# An antibody Fv against a Bacillaceae Aha1-like domain

The starting design was an antibody Fv that sat on its target mainly through heavy CDR-H2, supported by CDR-H1, CDR-H3 and light CDR-L3. The target was an Activator of Hsp90 ATPase homologue 1/2-like C-terminal domain-containing protein from Bacillaceae. All structures and outcomes here were computed, not measured in an assay.

Target sequence: MSESNVVQEIKKQATFHAPIEKVWKAVATSDGIAEWFMPNDFKSVEGHQFFIKSQFETSKCEVLTINEPKELSFTWGEFGWIVTFYLEEKEGKTEFTMVHSGWGIPDETIPGTSRTYQTTRNIMDNGWARLVDVSLRKVVERK

Starting design: VH: QVQLVQSGAEVKKPGSSVKVSCKASGGSFGHNSSSWVRQAPGQGLEWMGSIELTFRMPNYAQKFQGRVTITADESTSTAYMELSSLRSEDTAVYYCARETITGLEHWGQGTLVTVSS VL: DIQMTQSPSSVSASVGDRVTITCRASQGKSHSVNWYQQKPGKAPKLLIYAASSLQSGVPSRFSGSGSGTDFTLTISSLQPEDFATYYCQQVRYLYTFGQGTKVEIK

Here is the predicted structure of the unmutated complex.
Amino acid sequence: MSESNVVQEIKKQATFHAPIEKVWKAVATSDGIAEWFMPNDFKSVEGHQFFIKSQFETSKCEVLTINEPKELSFTWGEFGWIVTFYLEEKEGKTEFTMVHSGWGIPDETIPGTSRTYQTTRNIMDNGWARLVDVSLRKVVERK
Amino acid sequence: QVQLVQSGAEVKKPGSSVKVSCKASGGSFGHNSSSWVRQAPGQGLEWMGSIELTFRMPNYAQKFQGRVTITADESTSTAYMELSSLRSEDTAVYYCARETITGLEHWGQGTLVTVSS
Amino acid sequence: DIQMTQSPSSVSASVGDRVTITCRASQGKSHSVNWYQQKPGKAPKLLIYAASSLQSGVPSRFSGSGSGTDFTLTISSLQPEDFATYYCQQVRYLYTFGQGTKVEIK
Repeated sequence: MSESNVVQEIKKQATFHAPIEKVWKAVATSDGIAEWFMPNDFKSVEGHQFFIKSQFETSKCEVLTINEPKELSFTWGEFGWIVTFYLEEKEGKTEFTMVHSGWGIPDETIPGTSRTYQTTRNIMDNGWARLVDVSLRKVVERK
Repeated sequence: QVQLVQSGAEVKKPGSSVKVSCKASGGSFGHNSSSWVRQAPGQGLEWMGSIELTFRMPNYAQKFQGRVTITADESTSTAYMELSSLRSEDTAVYYCARETITGLEHWGQGTLVTVSS
Repeated sequence: DIQMTQSPSSVSASVGDRVTITCRASQGKSHSVNWYQQKPGKAPKLLIYAASSLQSGVPSRFSGSGSGTDFTLTISSLQPEDFATYYCQQVRYLYTFGQGTKVEIK
């Protein structure tokens, strides 16, 4: 049950003019993720621990769910964050959803930063919009 | 390889501001951090702050909080560092550096900023 | 902010000598320390990352070790081109450099 005083998850949706297999490759391989998101050593194996390069340190991540080609999730850092990708194919197109969950209390400072959860969420909300609608789209819709 | 080219040397008066640019070329647009490191004459390296380029999330060393602003323009592959309320002790070479998964691997040529009356 | 303290501040050594530089963090946690080399008039060059991993293109006479609060850079056999200043860098949170160690060849 969500407490009324936690930061709302970020959710971004897009329709990609690309088959689901191509979108899956972009979001569920190390090279694919690195092209639009961040440098990493991801492997598509549940429980695999990997790193992504963040602005302060290499962030620890762990793959939680792999249900190819429909769902991938992983933990991000030590803040409680979870990133989830949902894919659904419709008529040769892919409906893509990204959810970034696990946010804390709005006014509390995220450990290792000078920013609150609310401020960080606002920054990342804009960043996720660009990453999904521009960066990932460019990767998956190129010929 | 990524090449970082910084704006030219500047002479500034105390109390003014300086904005140094750092343009990346010959490489991918970064999902890396862009850091700023300065070095006063005869002194060591001093990290000023960085901006994470994926989310444009800035972070500053406590010493520079309130005086430094670091930004990035992804469309031009250019990062900026602005330091305000300049003093003579801000005379230094200012470096930009791009971080890879290993560390601050790519460095600009440095920009000398001289603060004198 | 974590402070990084290097020692010694300078060292004079002969070609072929083993040189050891230490770096101590003000707070103890398992984390990465990077080492950089800087020659006069030049930008720093990354040598060692993650405390002990050698950056591509760096000679094997350079090595790093340590954990917690204490880290070491070793040059196993000093060469003339190793005349430079060396910096450790704490890479957790707000990156902090040590004050530097100048290596001079006798």

Numbering is sequential along each chain. Heavy F55 lay among target F37, M38, W76, M124, G127, W128 and L131, a largely hydrophobic pocket. Nearby, heavy H31 and T54 hydrogen-bonded to the target backbone. Heavy E99 and E74 formed salt bridges with target K53 and R130, respectively, while light Y93 and Y95 rested on target loops.

## 1. Heavy N32→H, heavy I101→L, light Y93→F

Heavy N32 grazed target P39, heavy I101 brushed target N40, K53 and T58, and light Y93 rested on target G112. The variant was predicted to bind better, and all three mutations were kept.

Heavy L101 settled against target N40, D41, F51 and I52. Light F93 contacted target F56, F79, P111 and G112, with a backbone hydrogen bond to F56. Heavy H32 made no lasting contact. Better nonpolar packing probably helped, though no mutation was tested alone.

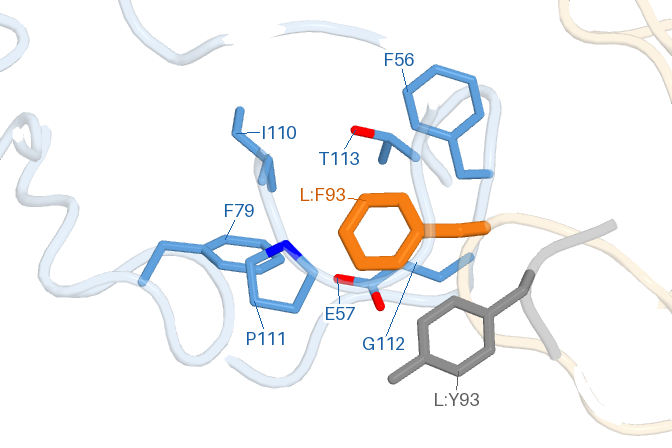
Light Y93→F near target F56, F79, P111 and G112, with the old side chain gray, the new one orange and target residues blue. Only one of the repeated predictions is pictured each time, with dashes for its possible hydrogen bonds; the text goes by what most predictions agree on, which may be fewer bonds.

## 2. Heavy R56→I, light F93→W

Heavy R56 lay against the like-charged target R130, and light F93 held target F56. Compared with the best design so far, predicted binding was worse, and the pair was dropped.

Heavy I56 only grazed target I123 and R130. Light W93 reached target I110 and T113 but lost F56, and light Y95 lost its hydrogen bond to target K53. Any relief of charge repulsion was apparently outweighed, perhaps because the indole fitted poorly.

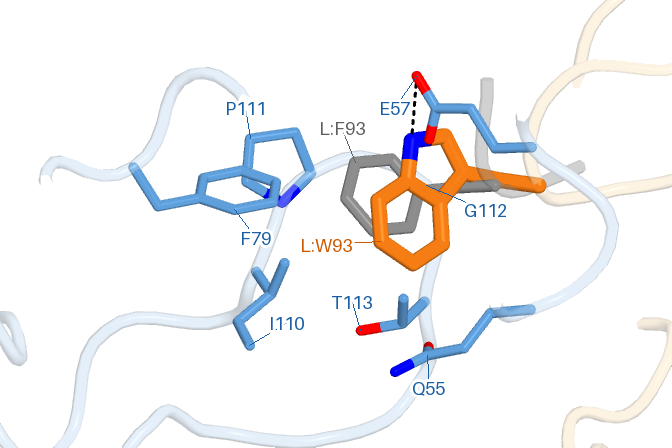
Light F93→W near target E57, F79, I110, G112 and T113.

## 3. Heavy S50→Q, heavy F55→I

In CDR-H2, heavy S50 brushed target Q55 and heavy F55 filled the hydrophobic pocket. The change seemed to hurt predicted binding greatly and was discarded.

The variant could not be placed reliably on the target. Isoleucine may have underfilled the pocket, although the larger glutamine could also have interfered.

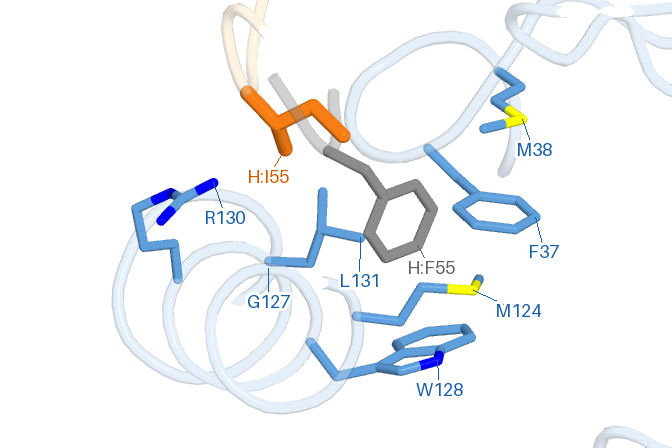
Heavy F55→I, with the variant laid onto the earlier pose, near target F37, M38, M124 and W128.

## 4. Heavy G30→L, heavy T100→S, light Y95→F

Heavy G30 and T100 grazed target A34 and K53, respectively. Light Y95 hydrogen-bonded to target K53 and the backbone of F56 and E57. For this variant, computed affinity declined, and nothing was kept.

Light F95 and heavy L30 made no lasting contact, while heavy S100 still grazed target K53. The missing tyrosine hydroxyl, well suited to this polar patch, was the likeliest cause.

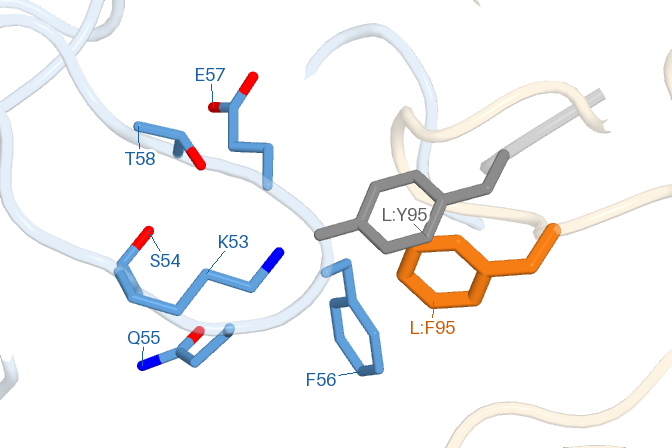
Light Y95→F near target K53, F56 and E57.

## 5. Heavy E52→S, heavy M57→W, heavy T100→Y

Heavy E52 touched target Q55, heavy M57 lay across target Q55, F56, R115 and I123, and heavy T100 grazed target K53. Carrying these mutations, the binder was impaired in predicted binding and was set aside.

Heavy S52 and Y100 kept similar contacts. Heavy W57 added target T120 and a backbone hydrogen bond to Q55, but heavy P58 and H31 lost bonds to target R115 and W36. The bulky tryptophan may have shifted the loops.

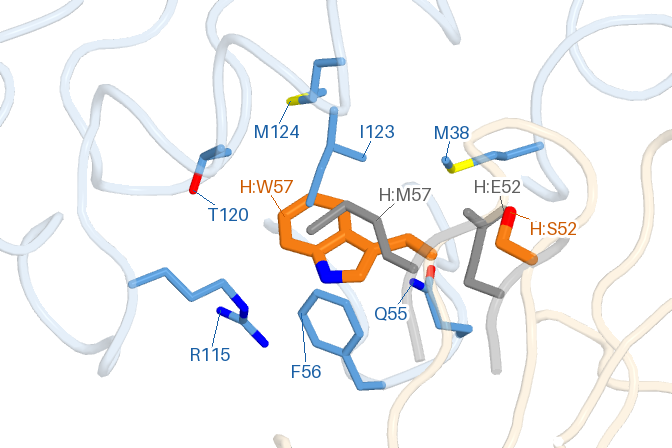
Heavy M57→W and E52→S near target Q55, F56, R115 and I123.

## 6. Heavy E52→G

Heavy E52, in CDR-H2, leaned on target Q55. With glycine there, the binder ended up with about the same predicted binding, and glutamate stayed.

Heavy G52 scarcely reached target Q55, and light Y95 lost its hydrogen bonds to target K53 and E57. The glutamate side chain therefore looked dispensable, and those two bonds did not seem decisive by themselves.

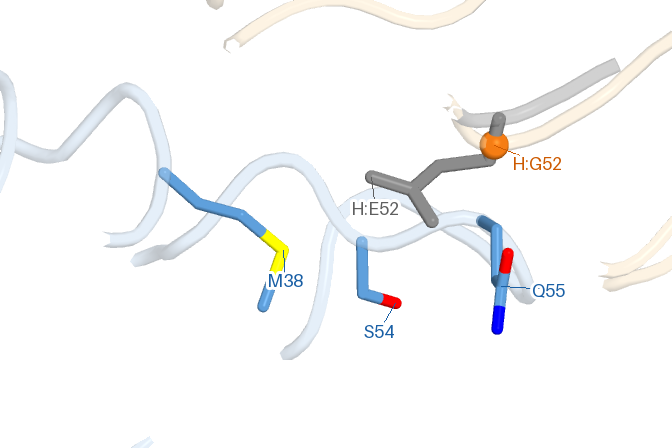
Heavy E52→G near target M38, S54 and Q55.

## 7. Heavy N59→G

Heavy N59, also in CDR-H2, rested against target F56. The variant was predicted to bind worse and was dropped.

Glycine kept only a faint contact. Heavy R56 and M57 also came away from target R130 and F56, and heavy E99 lost its salt bridge to target K53. Asparagine probably helped seat the surrounding interface.

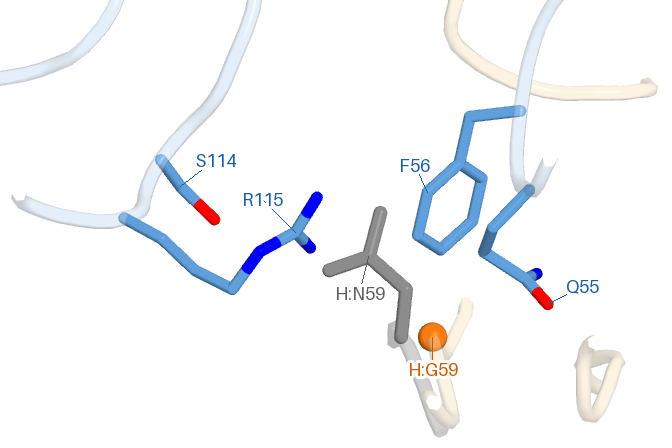
Heavy N59→G near target Q55, F56 and R115.

## 8. Heavy T102→H

Heavy T102, in CDR-H3, had no persistent target contact. Against the best design so far, the prediction came out better, and histidine was carried forward.

Heavy H102 did not engage the target either, while light F93 lost target F79 and light Y95 lost its bond to target E57. The contacts did not explain the gain.

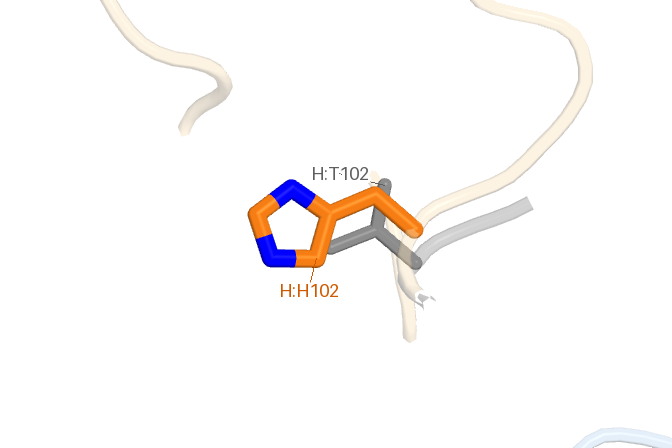
Heavy T102→H, with no target residue close enough to draw.

## 9. Heavy E52→L, light Y95→N

Heavy E52 touched target Q55, and light Y95 hydrogen-bonded to target K53. The change appeared to hurt modelled binding severely and was rejected.

Heavy L52 gained contact with target M38 and S54, but light N95 lost its hold and heavy H31 left target F37. As in step 4, removing the tyrosine was a likely cost, although crowding by leucine remained possible.

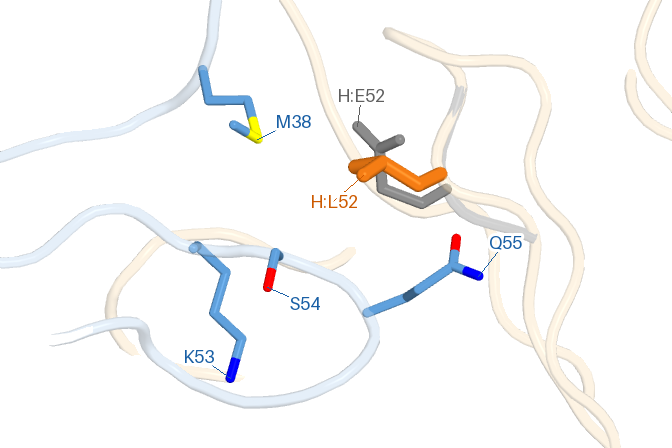
Heavy E52→L near target M38, S54 and Q55.

## 10. Heavy H31→Q

Heavy H31, in CDR-H1, lay on target W36 and F37 and bonded to the backbone of E35 and W36. Predicted affinity held steady, and histidine stayed.

Glutamine only skimmed that stretch, suggesting that the histidine's contacts contributed little net binding energy.

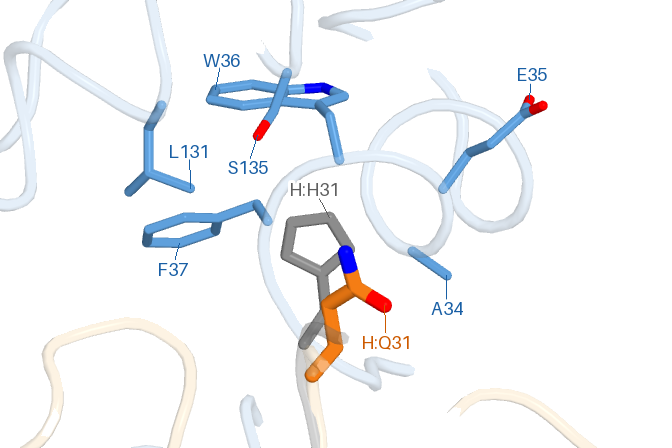
Heavy H31→Q near target E35, W36 and F37.

## 11. Heavy H31→N, heavy T54→K

Heavy H31 sat as before, while heavy T54 bonded to the backbone of target F37 and touched M38 and L131. Carrying both mutations, the binder was predicted to be weaker, and neither was kept.

Heavy N31 disengaged. Heavy K54 still lay against the target but lacked the bond to F37. Since step 10 tolerated weaker contacts at heavy 31, losing the small threonine and its hydroxyl seemed the likelier cause.

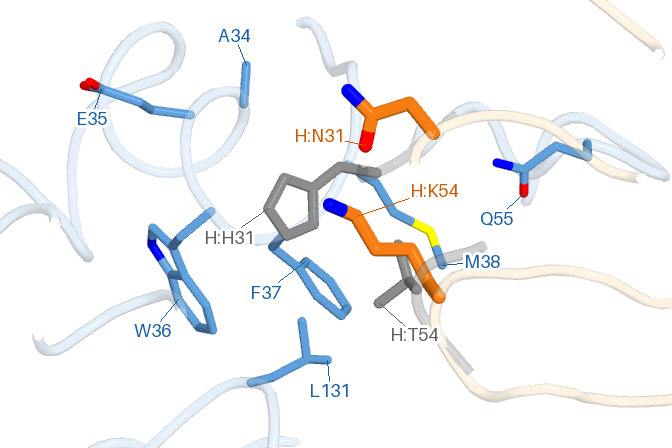
Heavy T54→K and H31→N near target W36, F37, M38 and L131.

## 12. Heavy S34→Y, light V91→P

Heavy S34, in CDR-H1, had no stable target contact, and light V91, in CDR-L3, brushed target E57 and T58. With this pair, the binder ended up with far better predicted binding, and both were kept.

Heavy Y34 stayed off the target, and light P91 only grazed target E57. However, heavy L101 gained a backbone hydrogen bond to target T58, and light F93 regained target F79. The benefit was probably indirect, with proline stiffening its loop or tyrosine filling space within the antibody.

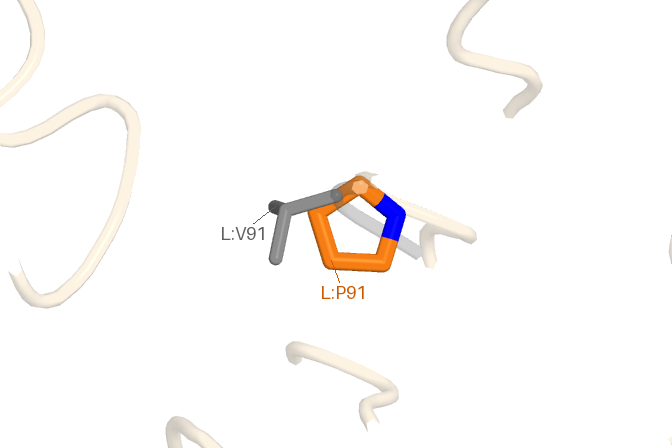
Light V91→P, with no target residue close enough to draw.

## 13. Heavy N59→V, light R92→M, light F93→Y

Heavy N59 now hydrogen-bonded to target R115, light R92 formed salt bridges with target E57 and E78, and light F93 nestled among target F56, F79 and G112. The variant was predicted to bind far worse and was discarded.

Heavy V59 touched target Q55 instead, and light M92 kept target E57 without either salt bridge. Light Y93 bonded to target S114 but lost F79 and the backbone bond to F56. Removing a positive charge from an acidic patch plausibly mattered, though all three mutations could have contributed.

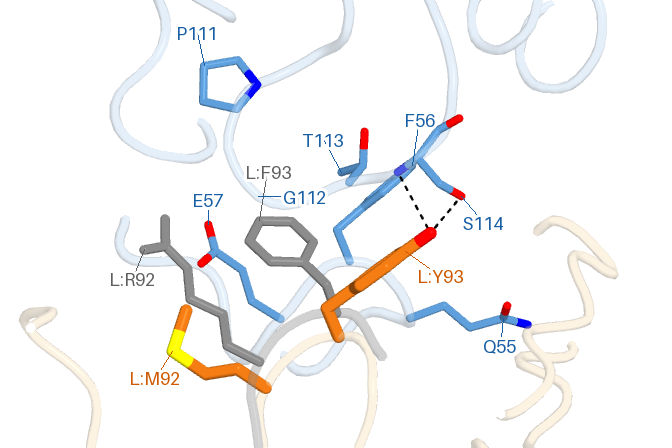
Light F93→Y and R92→M near target F56, E57, G112 and S114.

## 14. Heavy H31→Q, light S32→K

Heavy H31 bonded to the backbone of target W36 and F37, while light S32, in CDR-L1, had no lasting contact. The change seemed to do nothing to predicted binding and was not adopted.

Heavy Q31 kept the packing without the hydrogen bonds, and light K32 found no partner. Those bonds again looked expendable.

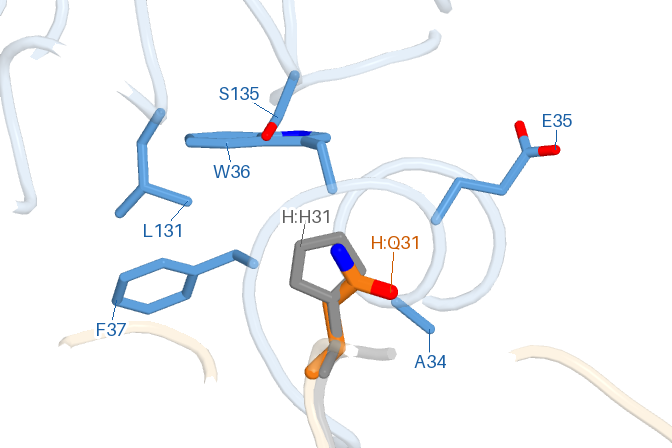
Heavy H31→Q beside target E35, W36 and F37.

## 15. Heavy F55→R, heavy P58→R, light F93→D

Heavy F55 occupied the pocket, the backbone of heavy P58 bonded to target R115, and light F93 lay against target F56 and F79. Computed affinity declined sharply, and the variant was dropped.

The antibody took a different pose. Heavy R55 lay by target E35, W36 and F37, heavy R58 bonded to target K138, and light D93 approached the like-charged target D133. Burying charges in two nonpolar sites probably made the original pose too costly.

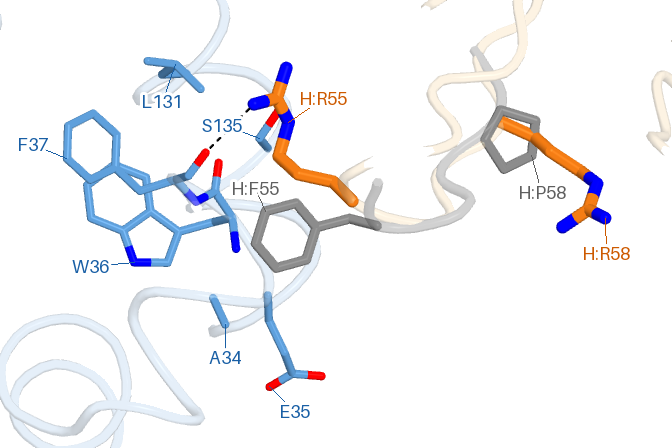
Heavy F55→R and P58→R, with the old binder laid onto the new pose, near target E35, W36, F37 and L131.

## The final design and what the target wants

The best design overall came from step 12 and was predicted to bind far better than the start, with a confidently modelled interface. It carried heavy N32→H, S34→Y, I101→L and T102→H, and light V91→P and Y93→F.

Final design: VH: QVQLVQSGAEVKKPGSSVKVSCKASGGSFGHHSYSWVRQAPGQGLEWMGSIELTFRMPNYAQKFQGRVTITADESTSTAYMELSSLRSEDTAVYYCARETLHGLEHWGQGTLVTVSS VL: DIQMTQSPSSVSASVGDRVTITCRASQGKSHSVNWYQQKPGKAPKLLIYAASSLQSGVPSRFSGSGSGTDFTLTISSLQPEDFATYYCQQPRFLYTFGQGTKVEIK

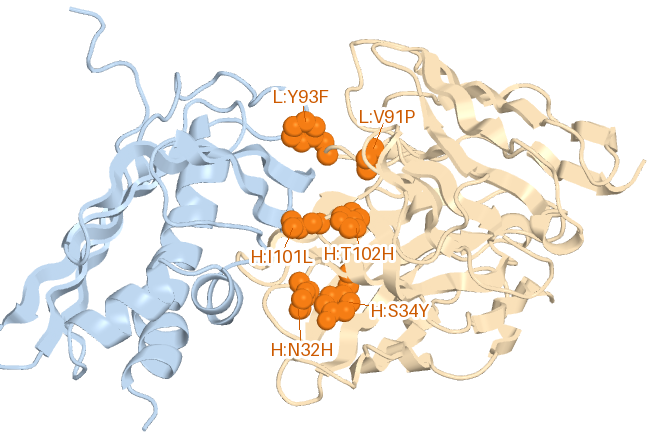
The final complex, with the target pale blue, the binder pale orange and side chains that differ from the start as orange spheres.

The predictions favored three nonpolar anchors: phenylalanine at heavy 55 in the pocket around target W128, leucine at heavy 101 against target F51 and I52, and phenylalanine at light 93 by target F56 and F79. Around them, they favored threonine at heavy 54, asparagine at heavy 59 and tyrosine at light 95 for hydrogen bonding, and arginine at light 92 facing target E57 and E78. Heavy Y34, heavy H102 and light P91 accompanied gains despite little direct contact. Most of these preferences came from combined mutations, with only heavy 59 and 102 tested alone.

Heavy 31 tolerated glutamine, and heavy 52 tolerated glycine. The predictions disfavored variants that put charges at the phenylalanine anchors, shrank heavy 55, placed tryptophan at heavy 57 or light 93, or removed the polar groups of heavy N59, light R92 or light Y95.